# Antibody changes against an HRDC domain-containing protein

The target is an HRDC domain-containing protein from Epilithonimonas.

Target sequence: MNSESELSEEEKIIYNKLKDWRADEAREAQLPAYIIFHNSHLMSIARHKPCTLDDLGNVTGIGKRKIEKFGIEIIEVLENA

Starting antibody Fv, with each chain numbered sequentially: VH: QVQLVQSGAEVKKPGESVKVSCKASGYNFTNYLTHWVRQAPGQGLEWMGWILLGEDEIQYNEKFKGRVTITADKSTSTAYMELSSLRSEDTAVYYCARDRGGLDYWGQGTTVTVSS VL: DIQMTQSPSSLSASVGDRVTITCKASQNIDDDLAWYQQKPGKAPKLLISSDNTLQSGVPSRFSGSGSGTDFTLTISSLQPEDFATYFCQQHYSPSATFGQGTKVEIK

Computed backbone of the complex, before any changes:
Amino acid sequence: MNSESELSEEEKIIYNKLKDWRADEAREAQLPAYIIFHNSHLMSIARHKPCTLDDLGNVTGIGKRKIEKFGIEIIEVLENA
Amino acid sequence: QVQLVQSGAEVKKPGESVKVSCKASGYNFTNYLTHWVRQAPGQGLEWMGWILLGEDEIQYNEKFKGRVTITADKSTSTAYMELSSLRSEDTAVYYCARDRGGLDYWGQGTTVTVSS
Amino acid sequence: DIQMTQSPSSLSASVGDRVTITCKASQNIDDDLAWYQQKPGKAPKLLISSDNTLQSGVPSRFSGSGSGTDFTLTISSLQPEDFATYFCQQHYSPSATFGQGTKVEIK
Repeated sequence: MNSESELSEEEKIIYNKLKDWRADEAREAQLPAYIIFHNSHLMSIARHKPCTLDDLGNVTGIGKRKIEKFGIEIIEVLENA
Repeated sequence: QVQLVQSGAEVKKPGESVKVSCKASGYNFTNYLTHWVRQAPGQGLEWMGWILLGEDEIQYNEKFKGRVTITADKSTSTAYMELSSLRSEDTAVYYCARDRGGLDYWGQGTTVTVSS
Repeated sequence: DIQMTQSPSSLSASVGDRVTITCKASQNIDDDLAWYQQKPGKAPKLLISSDNTLQSGVPSRFSGSGSGTDFTLTISSLQPEDFATYFCQQHYSPSATFGQGTKVEIK
């Protein structure tokens, strides 16, 4: 899934909330947004709605380091969506 | 004050390698992306790759994958770009630049001339 | 990869003219586009960062506009020091793709 147009309306809402979260992290770190997460990772998260850190790793293929760093915040974004 | 100082001009023959250095000062080098960008005579800017030392992340332009190696030394706040198997088309000015919402500080450039 | 296409490739203008340079992305890049000025023999200089922020020390006659795929750099009243080559660059993806450049020359 590499295109925003392939997401459902519900999934687009979640994806945009994840992009907002990522923008805040990127601004605080003074780094490009894609250093936090790639768009394709956020789309996969929006589609699969992982409930745990293990699920998050499985649906994205993101390494353990980023899961440890951001995983809880991502799960919280999904829970509040 | 933020400054990026690059190594001096190089003259090389086809098939050789070149390694350009870029010493950063005036900021925490490990916290920002350092980009490498080249410009052939009369041509536009061509992105080669970047390194983010604090996160151990590197990205390369696929065009140069296999020929370009980007490294850095935290203790000297110095980034390096090595380009191997040089050809005449690699004749260019090579720049390093810091990324902070855009490439806000650039090195002075290093001219690499590849001629037989 | 995201391709960035600038137009025109070059233009001739007089001091005081309003100059417009366009940059088109091959896909949506939100507002993640930067503009640079380069004079002969010098490194490029950042004029406008992503999010359309004018850099410190850059004159207010420079402005950027656009989002999505179509972007414009405008110089409201061209000055002698503005004769240079201008580049756009997308920051949306990890590749820092540049436009091919627009040379602004004296008419």

All structures and binding effects here are computed predictions, and none has been tested by experiment.

## The heavy chain around target Pro32 and Ile35

What do heavy-chain L33W and G54A do to the starting design, our first parent? Leu33 in CDR-H1 rests against target Pro32 and Ile35, while Gly54 in CDR-H2 grazes target Arg65.

Prediction: The pair is predicted to diminish binding, so the parent stays. The mutant cannot be placed reliably on the target. Tryptophan may be too bulky here, though either change could be responsible.

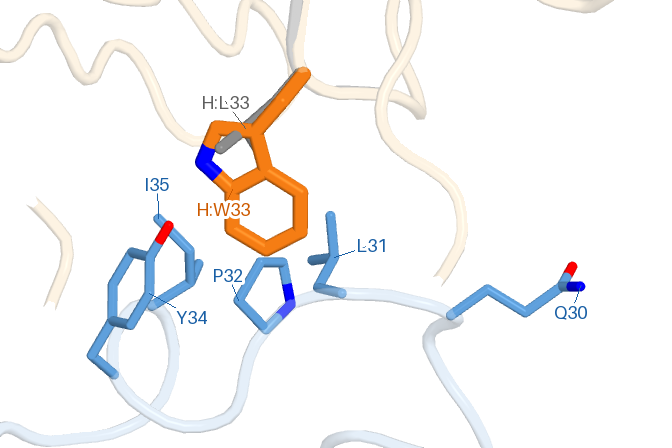
Heavy-chain L33W is laid onto the parent's pose, with the old side chain gray, the new one orange, and target residues including Pro32 and Ile35 blue. Throughout, dashed lines are the polar contacts of just the one model drawn; the description keeps to bonds found in a majority of the models.

How do heavy-chain L52W and D99H fare? Leu52 in CDR-H2 lies against target Leu31 and Ile35, and Asp99 in CDR-H3 only just reaches target Pro32.

Prediction: This mutant is superior by the score and becomes the parent. Trp52 keeps leucine's partners, and His99 settles against target Pro32. Hydrogen bonds appear from heavy-chain Trp50 and Arg100 and light-chain Tyr92 to target Tyr34, Gln30 and Glu4, respectively. Heavy-chain Glu55 and Glu57 lose their salt bridges, but fuller coverage of a nonpolar patch may outweigh that cost.

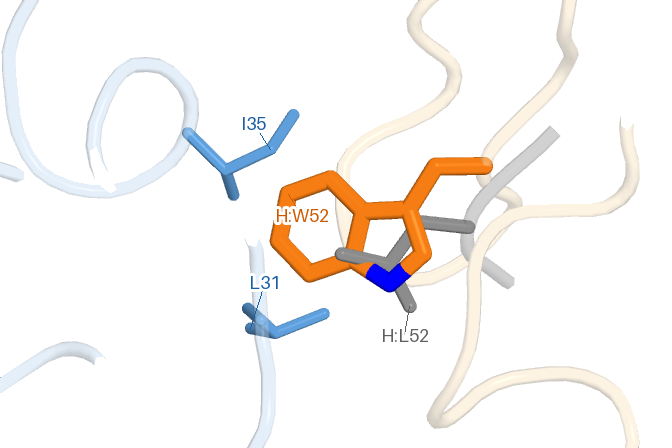
Heavy-chain L52W is shown beside target Leu31 and Ile35.

What happens with heavy-chain L33Y alone? In this parent, Leu33 contacts target Pro32, Tyr34 and Ile35.

Prediction: The result is a large predicted loss, and leucine stays. The model finds no dependable binding arrangement. A long, rigid ring with a polar tip probably fits poorly in the space that leucine fills.

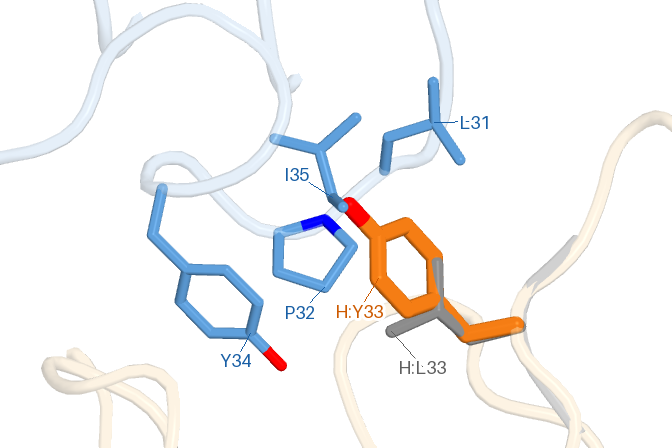
Heavy-chain L33Y is overlaid on the parent's pose near target Pro32, Tyr34 and Ile35.

What about heavy-chain L33R with H35L? Leu33 has those same partners, and His35, also in CDR-H1, brushes target Tyr34.

Prediction: The pair is predicted to be strongly deleterious and is dropped. Its position on the target is uncertain. Burying arginine's charge among nonpolar side chains is a plausible cause, although H35L may contribute.

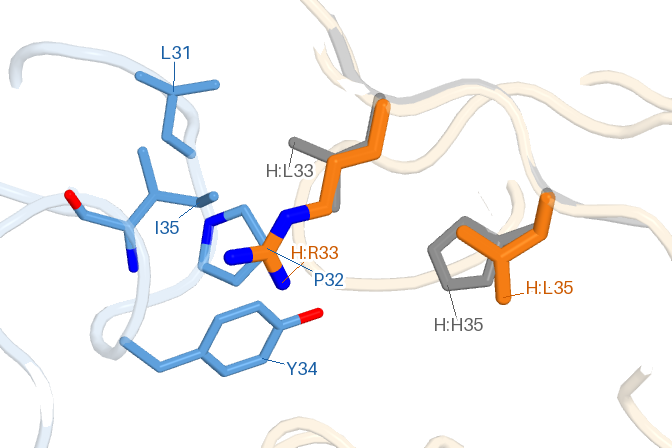
Heavy-chain L33R and H35L are overlaid on the parent's pose by target Pro32, Tyr34 and Ile35.

## The light-chain loops

What follows from light-chain D32Y? Asp32 in CDR-L1 has no lasting contact with the target.

Prediction: The change is predicted to boost binding and is carried forward. Tyr32 lies against target Ala33, whose small nonpolar side chain likely suits a ring better than a carboxylate. Light-chain Tyr92 also adjusts, leaning on target Glu4, hydrogen-bonding to target Tyr15, and trading its hydrogen bond with target Asn39 for a backbone one.

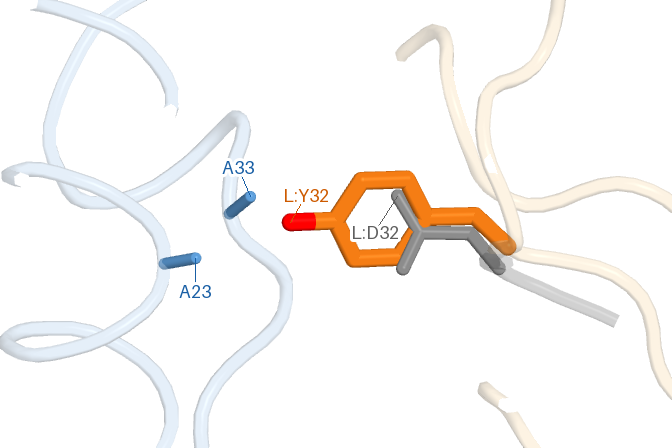
Light-chain D32Y appears with target Ala23 and Ala33.

How does light-chain D31W combine with Y92F? Asp31 in CDR-L1 has no regular target partner. Tyr92 in CDR-L3 hydrogen-bonds to target Glu4, Tyr15 and Lys19, rests on Glu4 and Asn39, and has the backbone bond to Asn39.

Prediction: Together they give a predicted gain, and both enter the parent. Trp31 meets target Ala23, while Phe92 retains only the packing against target Asn39. The added nonpolar contact may be worth more than hydrogen bonds that compete with water, but neither change can be credited separately.

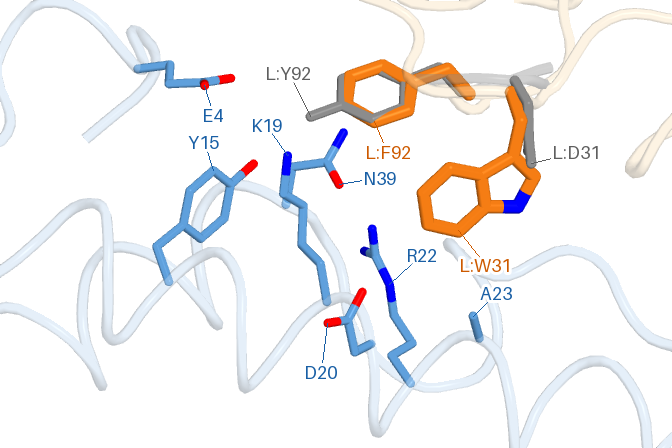
Light-chain Y92F and D31W are shown with target residues including Glu4, Ala23 and Asn39.

What is the effect of light-chain D51E and F92L? Asp51 in CDR-L2 makes no persistent target contact, and Phe92 sits against target Asn39.

Prediction: The mutant is inferior by the score and is set aside. Glu51 forms a salt bridge with target Arg27, but Leu92 merely skims target Arg22, Tyr34 and Asn39. The new charge pair may not repay the loss of the ring's flat surface.

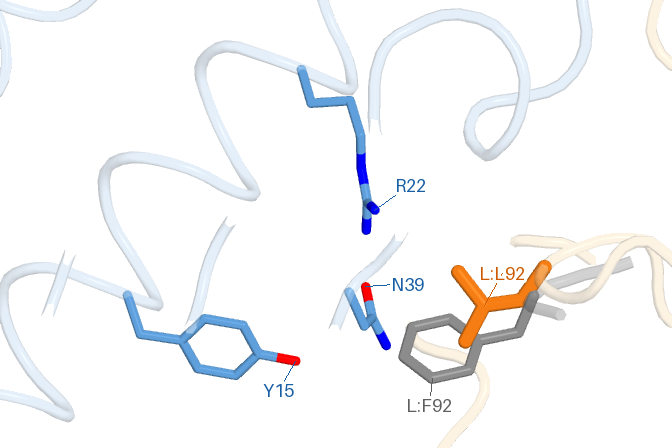
Light-chain F92L is drawn near target Tyr15, Arg22 and Asn39.

## Both chains along target Leu31 to Asn39

What if heavy-chain W52L and light-chain Y32D restore their starting residues? Trp52 covers target Leu31 and Ile35, and Tyr32 covers target Ala33.

Prediction: The reversal is predicted to diminish binding sharply, so both aromatics stay. Leu52 reaches the same partners, but Asp32 loses touch with the target, and heavy-chain Glu55 no longer rests on target Arg65. Reduced nonpolar coverage is the likely cost, with each position's share unknown.

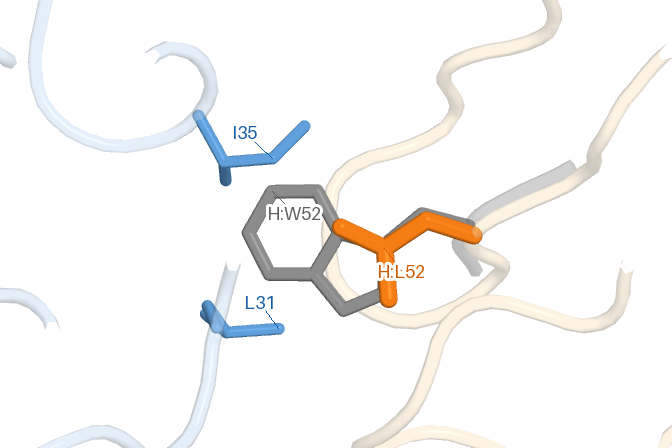
Heavy-chain W52L appears beside target Leu31 and Ile35.

How does light-chain S93E fare? Ser93 in CDR-L3 makes only glancing contact with target Tyr34.

Prediction: It is predicted to be beneficial and joins the parent. Glu93 hydrogen-bonds to target Asn39. The longer side chain probably brings a good acceptor within reach of the asparagine's amide.

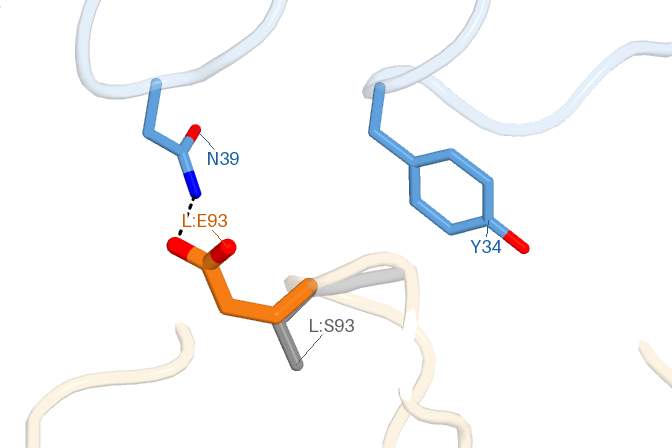
Light-chain S93E is shown with target Tyr34 and Asn39.

What does heavy-chain H35I do? His35 lightly touches target Tyr34.

Prediction: The change is predicted to be roughly neutral, and the parent keeps histidine. Ile35 of the heavy chain has no stable target contact, while heavy-chain Tyr32 comes to rest on target Gln30. The histidine's faint contact seems to contribute little.

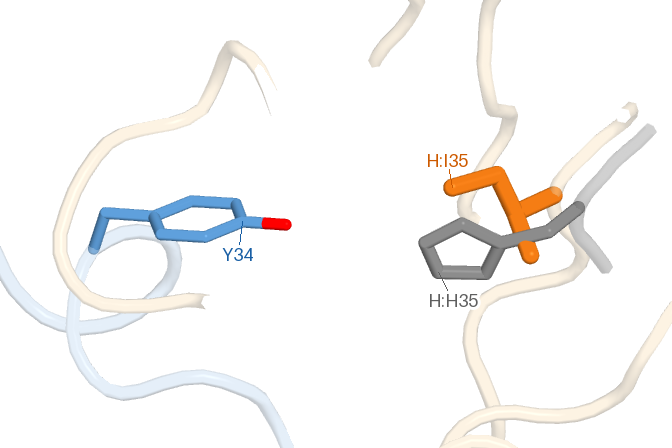
Heavy-chain H35I is drawn next to target Tyr34.

What comes of heavy-chain W50R and E57F, both in CDR-H2? Trp50 hydrogen-bonds to target Tyr34 and presses against it and Ile35, while Glu57 grazes target Ile35.

Prediction: The mutant is far inferior by the score and is discarded. No trustworthy placement emerges to show new contacts. Replacing a broad ring with a flexible, charged side chain may disrupt the nonpolar patch, though E57F could also matter.

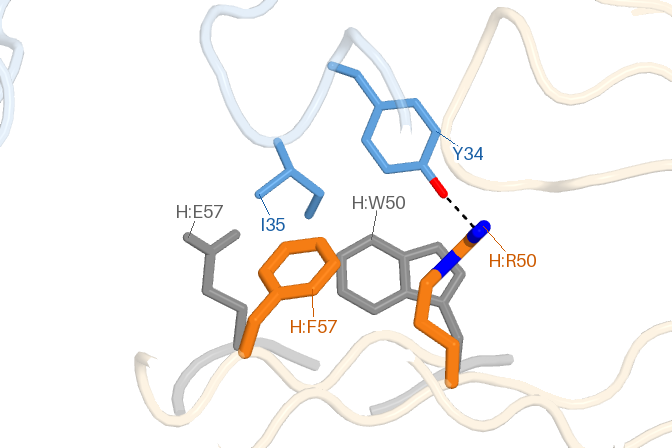
Heavy-chain W50R and E57F appear with target Tyr34 and Ile35.

## The CDR3 loops and CDR-H1

What happens when heavy-chain R100Y accompanies light-chain F92R? Arg100 in CDR-H3 brushes target Gln30. Phe92 lies against target Asn39 and, in this parent, makes a backbone hydrogen bond to it.

Prediction: A large predicted loss leaves the parent unchanged. Tyr100 rests on target Gln30, and Arg92 stays against target Asn39 while adding a salt bridge to target Glu4 and a hydrogen bond to target Tyr15. Light-chain Asp30 ends up near target Glu4, and these acids may repel each other. Otherwise the contacts do not explain the loss.

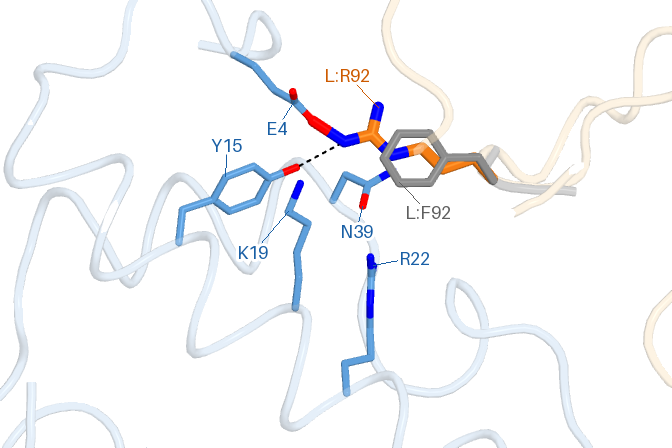
Light-chain F92R is shown among target Glu4, Tyr15, Lys19, Arg22 and Asn39.

How do heavy-chain L33R and R100S perform together? Leu33 nestles against target Pro32, Tyr34 and Ile35, and Arg100 just reaches target Gln30.

Prediction: They are predicted to be severely deleterious, and neither is kept. The bound arrangement is unresolved, as in every mutant that replaces heavy-chain Leu33. That pattern suggests a site with little tolerance for extra bulk or charge.

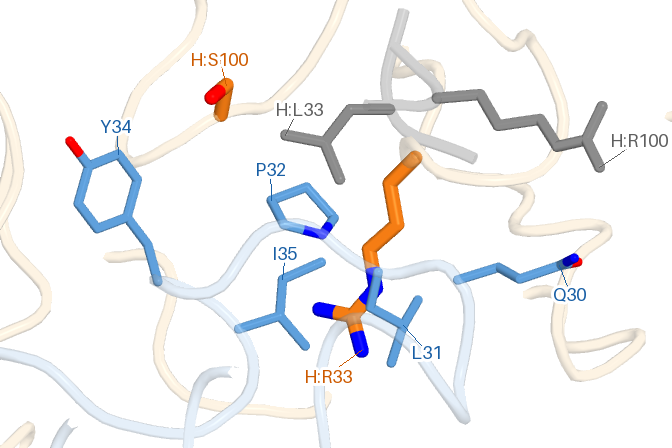
Heavy-chain L33R and R100S are laid onto the parent's pose near target Gln30, Pro32, Tyr34 and Ile35.

What about light-chain E93D, which keeps the charge on a side chain one carbon shorter? Glu93 hydrogen-bonds to target Asn39.

Prediction: The change is predicted to diminish binding, so glutamate remains. Asp93 loses the bond and only skims target Tyr34 and Asn39. Negative charge appears insufficient without the length to reach a partner.

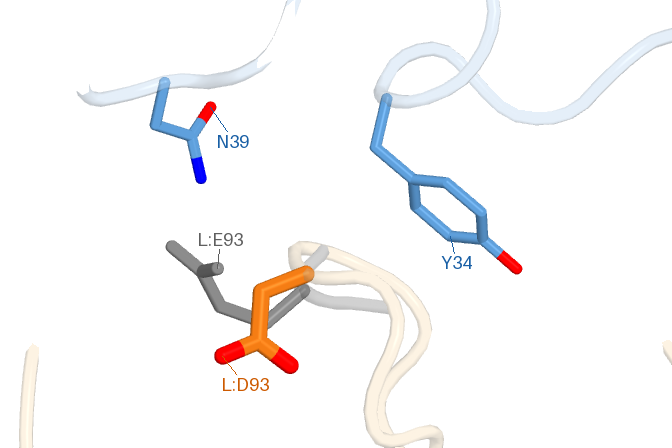
Light-chain E93D is drawn beside target Tyr34 and Asn39.

What results from heavy-chain R100G with light-chain F92Y? Arg100 grazes target Gln30, and Phe92 has its packing and backbone bond with target Asn39.

Prediction: This is a predicted loss, and the parent stands. Gly100 still grazes target Gln30. Tyr92 stays against target Asn39 without the backbone bond and hydrogen-bonds to target Glu4, while light-chain Asn28 loses its own bond there. Heavy-chain Tyr32 and light-chain Trp31 gain contact with target Gln30 and Ala23, respectively. The hydroxyl may merely exchange one bond for another, and glycine may loosen CDR-H3.

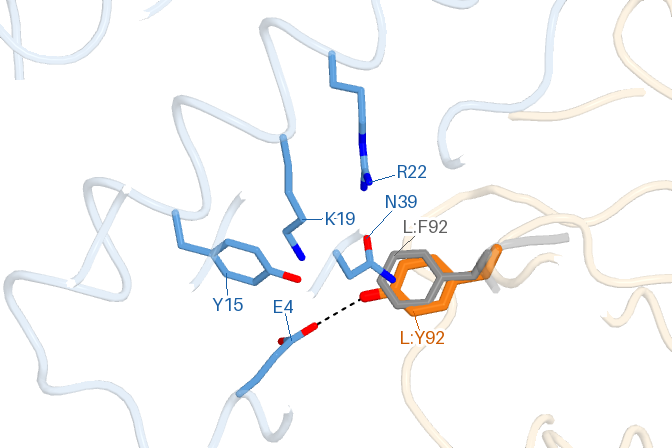
Light-chain F92Y appears with target residues including Glu4, Tyr15 and Asn39.

## The rings facing target Tyr34 and Asn39

What does heavy-chain W50I do? Trp50 spans target Tyr34 and Ile35 and hydrogen-bonds to the tyrosine.

Prediction: It is predicted to diminish binding greatly and is not adopted. Ile50 contacts only target Ile35. Heavy-chain Leu33 also parts from target Tyr34, and light-chain Asn28 loses its bond to target Glu4. New packing by heavy-chain Glu57 on target Ile35 and light-chain Trp31 on target Ala23 apparently cannot make up for uncovering the tyrosine.

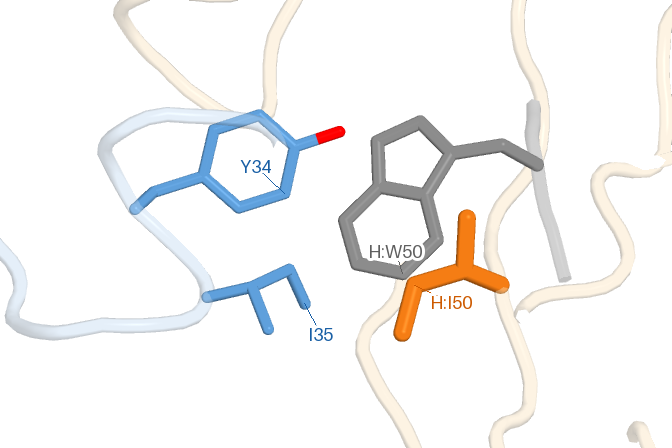
Heavy-chain W50I is shown beside target Tyr34 and Ile35.

How does heavy-chain W50L compare with the parent, where Trp50 has those same contacts?

Prediction: The mutant is inferior by the score, so tryptophan stays. Leu50 touches both target Tyr34 and Ile35 but lacks the hydrogen bond. Heavy-chain Leu33 again leaves target Tyr34, and light-chain Phe92 loses its backbone bond, while new contacts include a salt bridge from heavy-chain Glu55 to target Lys69. Still reaching the tyrosine may explain why leucine costs less than isoleucine.

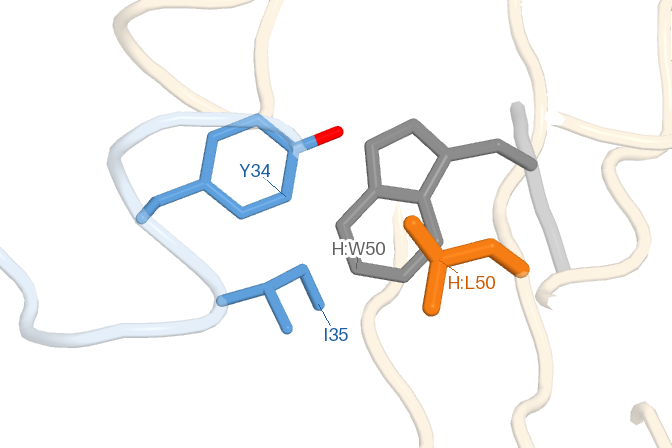
Heavy-chain W50L is drawn with target Tyr34 and Ile35.

What is the effect of light-chain F92N? Phe92 rests against target Asn39 and shares a backbone hydrogen bond with it.

Prediction: The change is predicted to be deleterious, and phenylalanine is retained. Asn92 keeps the backbone bond but loses the packing, while light-chain Pro94 gains contact with target His38. The ring's surface thus seems to matter beyond the backbone bond.

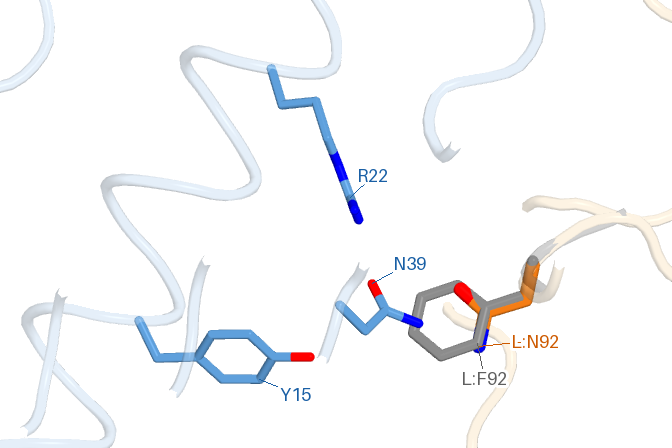
Light-chain F92N appears near target Tyr15, Arg22 and Asn39.

## The whole interface

The best design combines heavy-chain L52W and D99H with light-chain D31W, D32Y, Y92F and S93E. It is far superior to the start by the score, and its interface is modelled with confidence.

Final sequence: VH: QVQLVQSGAEVKKPGESVKVSCKASGYNFTNYLTHWVRQAPGQGLEWMGWIWLGEDEIQYNEKFKGRVTITADKSTSTAYMELSSLRSEDTAVYYCARHRGGLDYWGQGTTVTVSS VL: DIQMTQSPSSLSASVGDRVTITCKASQNIDWYLAWYQQKPGKAPKLLISSDNTLQSGVPSRFSGSGSGTDFTLTISSLQPEDFATYFCQQHFEPSATFGQGTKVEIK

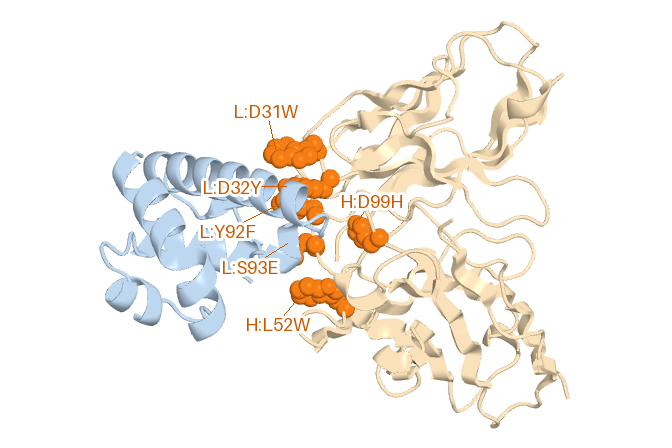
The final complex shows the target in pale blue and the antibody in pale orange, with side chains that differ from the start as orange spheres.

The predictions favor close, largely nonpolar coverage of target Leu31 through Ile35. On the heavy chain, that means a compact leucine at 33 and a tryptophan at 50 that both covers and hydrogen-bonds to target Tyr34. Heavy-chain Trp52 and His99, favored as a pair, extend this surface, as does light-chain Tyr32 over target Ala33.

At target Asn39, the predictions favor light-chain Phe92 for packing and Glu93 for a hydrogen bond. Light-chain Asp30 keeps its salt bridge to target Lys19. The case for light-chain Trp31 is less certain, since it is never tried alone and its contact comes and goes.

The models argue against large rings or arginine at heavy-chain 33, smaller aliphatic side chains at heavy-chain 50, losing the ring at light-chain 92, and shortening the acid at light-chain 93. In these mutants, a new salt bridge does not offset the predicted cost of giving up a well-placed aromatic ring.